The target was cytidine deaminase from Desulfomonile tiedjei.

Target sequence: MNIDRLISAALQVRDNASVPLSRFRVGAAVLTTDGEIFEGCNTECLIPALGVCAERNAVNHALIHGSRSFIAVAVVSDLYAPLLPCGTCLQYLQEFARLEGRDILIVAEGRSGERIVTSVDELFKGGFPPDTSVKEIQESFSWTVD

Starting binder sequence: DEEEVERAYNRYMAAQLVQYEAVLGYYERYLLDESPEGYEALLRQYRQQMRAYERLKRKIERR

Here is the predicted structure of the unmutated complex.
Amino acid sequence: MNIDRLISAALQVRDNASVPLSRFRVGAAVLTTDGEIFEGCNTECLIPALGVCAERNAVNHALIHGSRSFIAVAVVSDLYAPLLPCGTCLQYLQEFARLEGRDILIVAEGRSGERIVTSVDELFKGGFPPDTSVKEIQESFSWTVD
Amino acid sequence: DEEEVERAYNRYMAAQLVQYEAVLGYYERYLLDESPEGYEALLRQYRQQMRAYERLKRKIERR
């Protein structure tokens, strides 16, 4: 796994952030189990509920190309220090990690060059959906890796 | 320049409040309807999200 390539992809896409409310840019890139990289940046709307974070946009980018099994997510921003995903993005990532049975690495890099390497399981303790619900979803929807 | 970045970050955080409110609202409804199975683990995760939301809300109100 080449973390530098993933961070570089996140940095490049950050420049495209659509941030009329905050002017704060975040870039993200997800590495799939197929070895592909999908980028996303934060996209804000005047109605904040319609905004989407960079991490979710990167995952959604991968999803529309048929990939939902992830190895790692890189996050970069305008901050000097590394920015970790917020709780709502962790909630989204955890669902895929649990349905696919694979933890997702998180690499956050600040403008300082400092990196934090961690994972969804390390950052987000909890059980929603419960294990039985995960199994029911997998069985009911014929969950596949496509 | 770093002060401008910090103000931008604060606006970014403020925009996230509504996302947290949506997540918390779903947990609260789900906890009312959920059978006892998995309740403690779900409650633990709800508390984690609530704590993150409360910290964010306090930072915004103090600034």

All structures and outcomes here came from computed predictions, and no affinity was measured.

## Mutant 1: positions 2 and 12

Changing the binder's E to Q at position 2 and Y to I at position 12 was predicted to weaken binding greatly. In the first helix, E2 had formed a salt bridge with target R111, and Y12 had rested against target F24 and V26. The mutant could not be placed reliably, so the lost charge, the lost ring or both may have been responsible. The starting binder remained the working design.

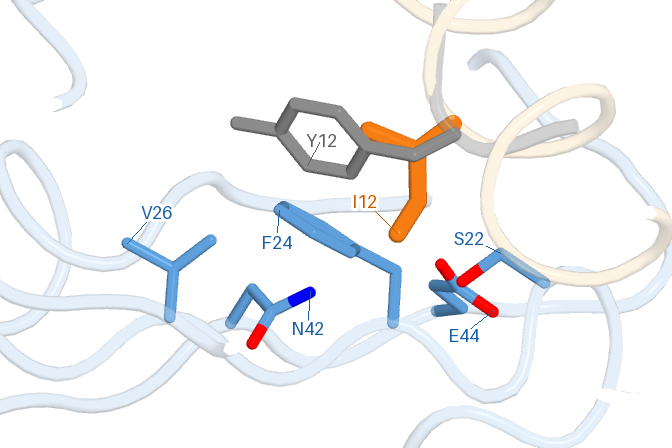
Y to I at position 12, overlaid on the earlier pose near target F24 and V26, with the old side chain gray, the new one orange and target residues blue. The close-ups each come from a single predicted structure, whose polar contacts are dashed; some don't hold up in repeat predictions, and the text doesn't count them.

## Mutant 2: positions 11 and 41

With R to Y at position 11 and A to V at position 41, predicted affinity was about unchanged. Y11 still touched target S22 but lacked the arginine's hydrogen bonds to the backbone of target L21 and S22. In the binder's second helix, V41 reached target F124, whereas alanine had only grazed target G126 and G127. The pose shifted, and gains and losses may have cancelled. Neither substitution was kept.

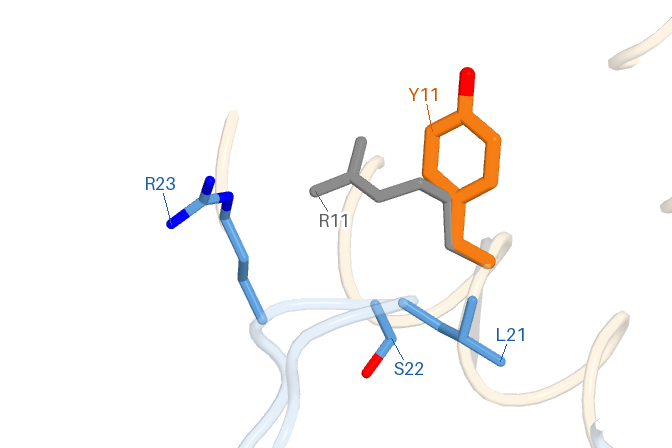
R to Y at position 11, beside target L21, S22 and R23.

## Mutant 3: positions 12 and 42

The modelled interface deteriorated sharply with Y to I at position 12 and L to I at position 42, and the pair was dropped. Binder L42 had lain against target F128, but no dependable pose emerged for comparison. Sharing I12 with the first mutant suggested that a short, branched side chain could not replace the ring against target F24 and V26, although that substitution was never tested alone.

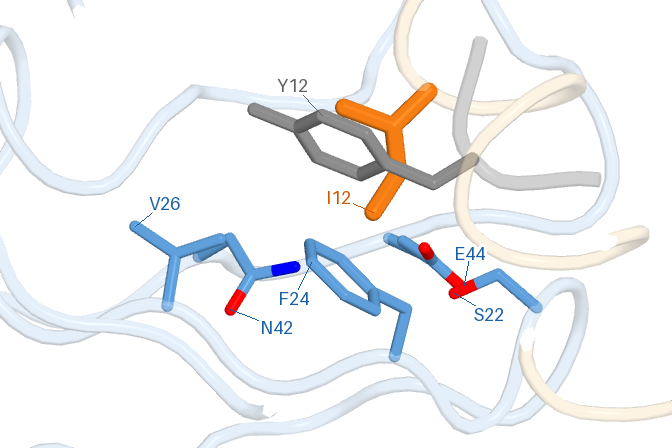
Y to I at position 12, superimposed on the earlier pose near target F24 and V26.

## Mutant 4: positions 15 and 30

A to R at position 15, together with Y to N at position 30, was predicted to strengthen binding. Binder A15 had scarcely reached target P48. The longer arginine lay along target L21 and P48 and hydrogen-bonded to the backbone of target C45. N30 gave up the tyrosine's contact with target F128, making arginine the likelier source of the gain. This mutant became the working design.

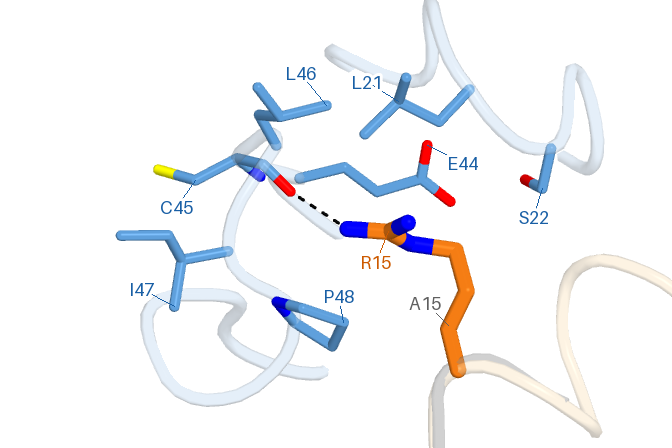
A to R at position 15, among target L21, C45 and P48.

## Mutant 5: positions 27 and 49

By the model, a binder with Y to F at position 27 and Q to Y at position 49 was less likely to bind. F27 retained target F128 but lost target Q91. Binder Q49 had touched target G87 and F124 and hydrogen-bonded to Q91 and the G87 backbone, whereas Y49 made no lasting contact. Losing that polar anchor was a plausible cause, and the working design stayed as it was.

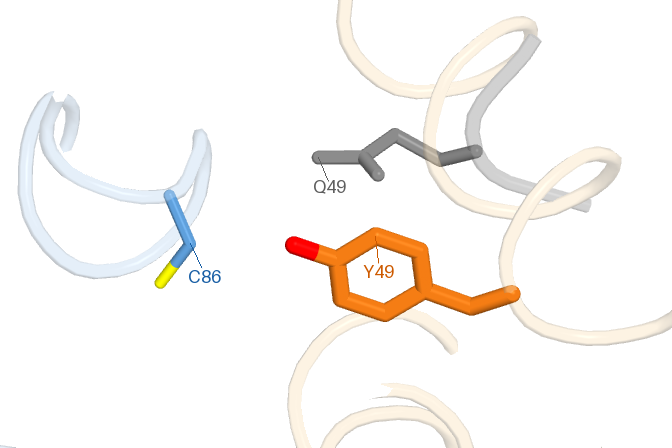
Q to Y at position 49 near target C86, with the old binder laid onto the new pose.

## Mutant 6: position 15

Predicted affinity decreased with R to N at position 15 alone. Asparagine only brushed target L21, S22, E44 and P48, and the hydrogen bond to the target C45 backbone disappeared. Contacts gained elsewhere did not compensate. The position seemed to need arginine's reach as well as a polar tip, and R15 was retained.

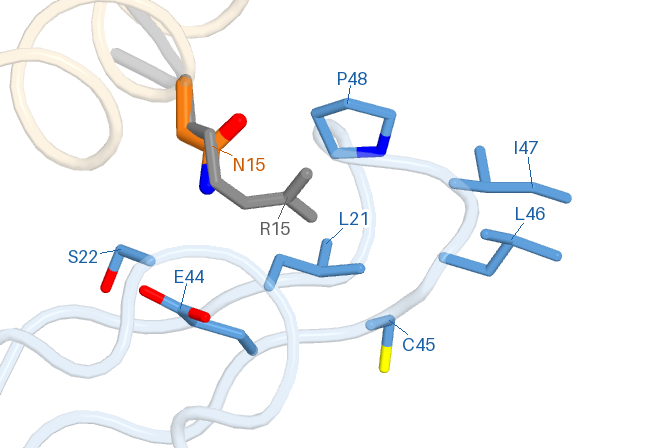
R to N at position 15, near target L21, E44, C45 and P48.

## Mutant 7: positions 5 and 15

V to A at position 5 and R to A at position 15 were together predicted to diminish binding. A5 held on to target D78 but not L79, and A15 was left with a marginal contact to target P48. Binder E2 also lost its salt bridge to target R111. The result fitted a need for length at position 15, though the smaller residue at position 5 may have contributed. Both were discarded.

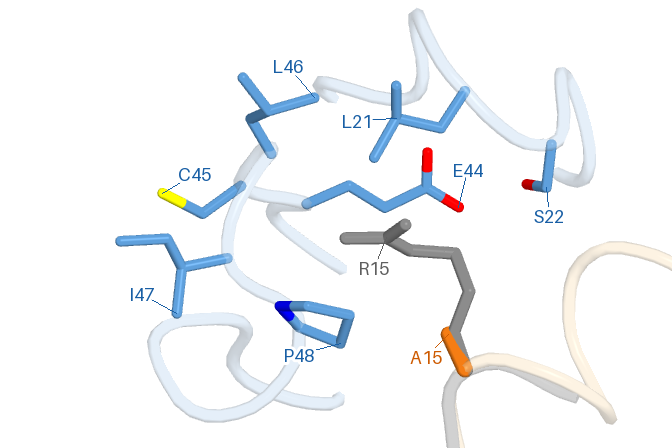
R to A at position 15, facing target L21, C45 and P48.

## Mutant 8: positions 26 and 49

Combining Y to M at position 26 with Q to Y at position 49 caused a large drop in predicted affinity, and neither was adopted. M26 touched target F128, as the tyrosine had. This time Y49 kept the contacts with target G87 and F124, but it lacked the hydrogen bond to target Q91. Binder Y20 lost its hold on G87, as it partly had in the other Y49 mutant, hinting that a ring at position 49 disturbed this patch.

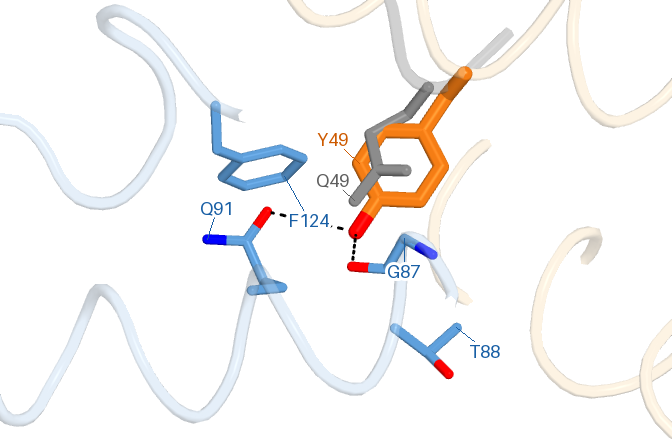
Q to Y at position 49, next to target G87, Q91 and F124.

## Mutant 9: positions 27 and 45

The modelled interface improved with Y to H at position 27 and Q to L at position 45. H27 stayed on target F128 and let go of Q91. Binder Q45 had hydrogen-bonded to target Q94 and the G127 backbone while touching F124 and G126; leucine instead settled against target G87 and F124. Nonpolar packing may have suited this surface better, though neither substitution was isolated. Both entered the working design.

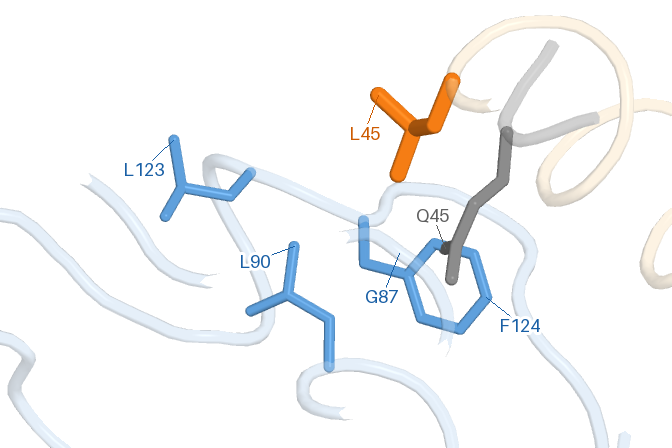
Q to L at position 45 by target G87, L90, L123 and F124, with the old binder laid onto the new pose.

## Mutant 10: position 18

V to L at position 18 made little difference to predicted binding. Either side chain rested on target P48, so the extra carbon apparently found nothing more to cover. Binder Y20 regained a hydrogen bond to the target G87 backbone without evident benefit. Valine stayed.

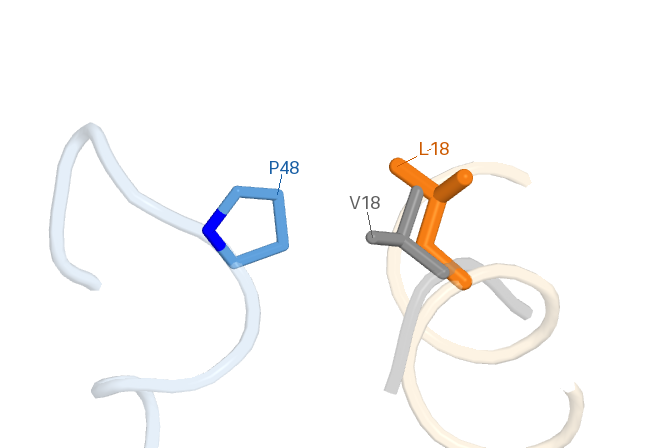
V to L at position 18, against target P48.

## Mutant 11: positions 19 and 37

Q to D at position 19 with E to L at position 37 made the binder far less likely to bind, by the model, and was not carried forward. Binder Q19 had hydrogen-bonded to target R56 and the backbone of A49 and G51, while binder E37 had hardly met target G126. The mutant's placement was too uncertain to interpret. Position 19 was the stronger suspect, since a short, charged aspartate might fit poorly beside backbone carbonyls.

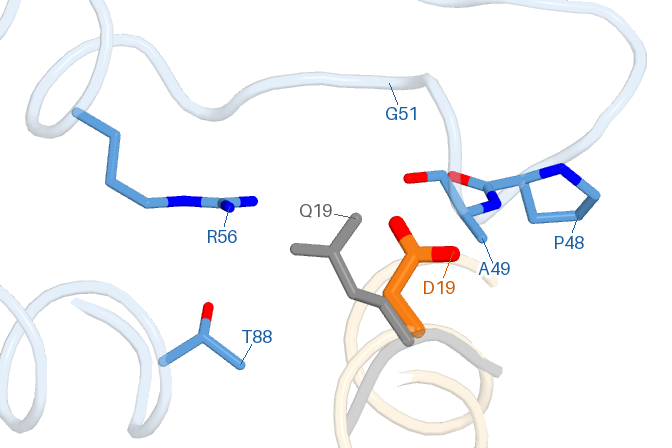
Q to D at position 19, near target A49, G51 and R56.

## Mutant 12: positions 12 and 38

The modelled interface held roughly steady with Y to F at position 12 and G to A at position 38. F12 covered target F24 and V26 as tyrosine had, suggesting that the ring mattered more than the hydroxyl. A38 preserved the backbone hydrogen bond to target G126 and added contact with target G127 and F128. The working design was left unchanged.

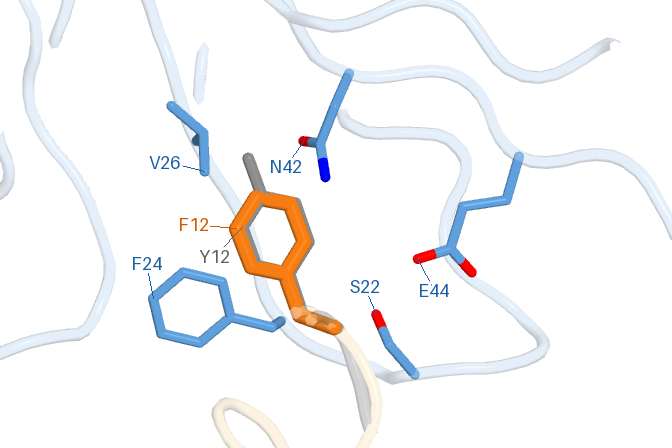
Y to F at position 12, beside target F24 and V26.

## Mutant 13: position 27

On its own, H to F at position 27 was predicted to boost binding. Both rings contacted target F128, but the larger, less polar phenylalanine was probably a better partner for it. Binder Y20 also gained contact with target C86 and a hydrogen bond to the G87 backbone. F27 joined the working design, and its showing here cast further suspicion on Y49 in the fifth mutant.

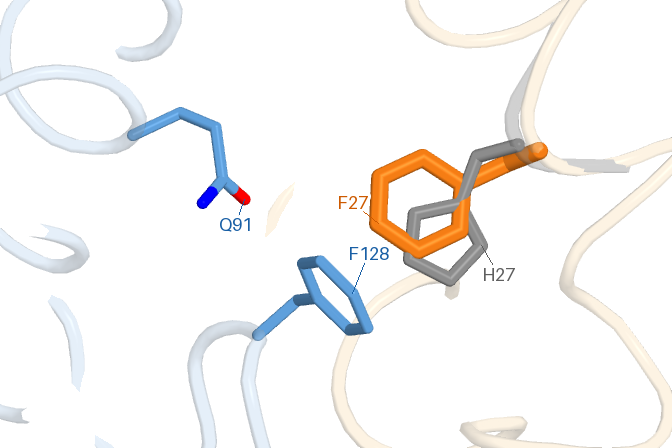
H to F at position 27, near target Q91 and F128.

## Mutant 14: positions 19 and 45

Predicted affinity barely moved with Q to M at position 19 and L to E at position 45. Methionine traded hydrogen bonds to target P48, G51 and R56 for packing against target A49 and T88. E45 touched target G87 and F124, as leucine had. Unless the effects offset each other, neither glutamine's hydrogen bonds nor a wholly nonpolar residue at position 45 was essential. Q19 and L45 remained.

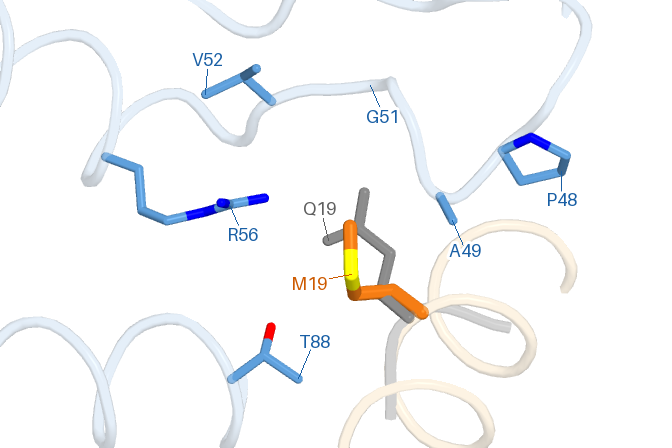
Q to M at position 19, among target P48, A49, G51, R56 and T88.

## Mutant 15: positions 16 and 34

Q to E at position 16 and E to Q at position 34 were predicted to weaken binding substantially, and both were set aside. E16 pressed against target C86, which glutamine had only skimmed, and Q34 lost a faint contact with target F128 and P130. Binder F27 and L31 came away from F128, and binder Q19 lost its hydrogen bond to target G51. Burying a charge may have been costly, but the contacts did not establish the cause.

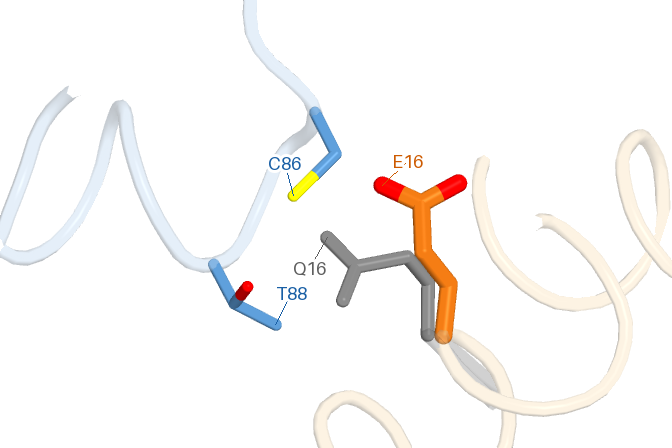
Q to E at position 16, by target C86 and T88.

## Mutant 16: positions 5 and 9

After V to L at position 5 and Y to W at position 9, the binder was about as likely to bind, by the model. L5 kept target D78 and exchanged L79 for F24, while W9 matched tyrosine's contacts with target F24, L79 and L83. The salt bridge from binder E2 to target R111 disappeared. The extra bulk seemed tolerated but brought no net gain, and it was not kept.

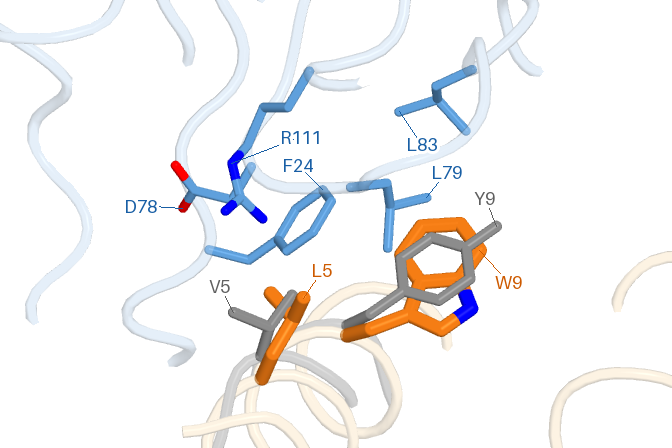
V to L at position 5 and Y to W at position 9, around target F24, D78, L79 and L83.

## Mutant 17: positions 8 and 31

A to Y at position 8 with L to D at position 31 made the modelled interface deteriorate severely, leaving no trustworthy pose. Binder A8 had sat against target R23 and F24, where tyrosine may not have had room. Binder L31 had touched target F128, an unfavorable neighbor for a charged aspartate. Either could have been responsible, and neither was retained.

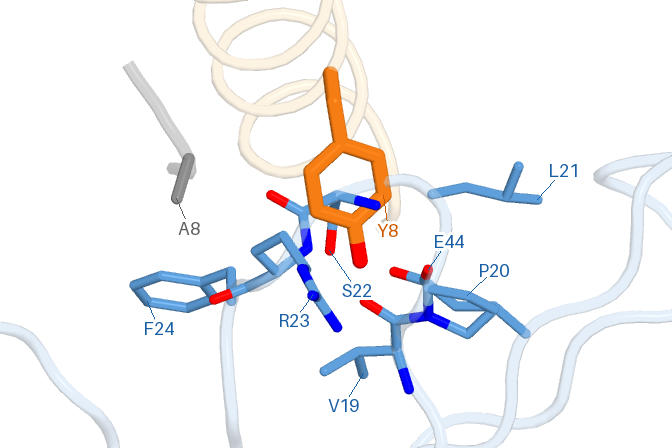
A to Y at position 8, overlaid on the earlier pose near target S22, R23 and F24.

## The resulting design

The best design was mutant 13, which had a confidently modelled interface and was predicted to bind far better than the start. It carried A to R at position 15, Y to F at position 27, Y to N at position 30 and Q to L at position 45.

Final binder sequence: DEEEVERAYNRYMARQLVQYEAVLGYFERNLLDESPEGYEALLRLYRQQMRAYERLKRKIERR

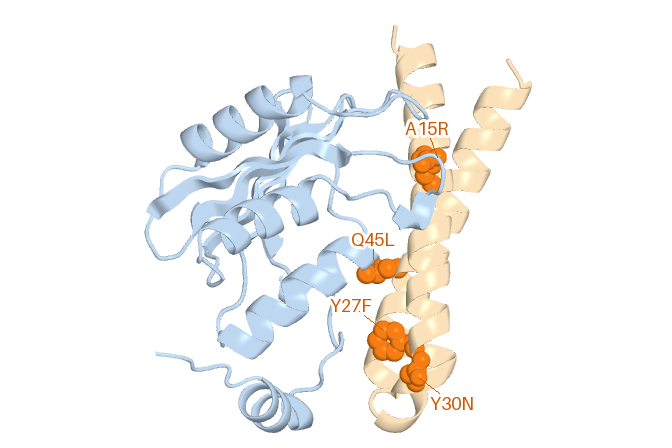
The final complex, with the target pale blue, the binder pale orange and side chains that differ from the start as orange spheres.

## What the predictions favored

Around target F24, the predictions favored a small residue at binder position 8 and aromatic rings at 9 and 12. Near target P48, they favored arginine at 15, long enough to reach the C45 backbone, and valine or leucine at 18. Position 19 accepted glutamine or methionine, both long and neutral, while binder Y20 covered target C86 to T88.

Target F128 was best served by phenylalanine at binder position 27, supported by L31. Binder L42 and L45 covered target G87 and F124, although glutamate appeared tolerable at 45, and the backbone of binder G38 bonded to target G126.

The clearest thing to avoid was a short side chain at position 15. On weaker evidence from paired substitutions, the predictions also disfavored isoleucine at 12, tyrosine at 8 or 49, and a new negative charge at 16, 19 or 31.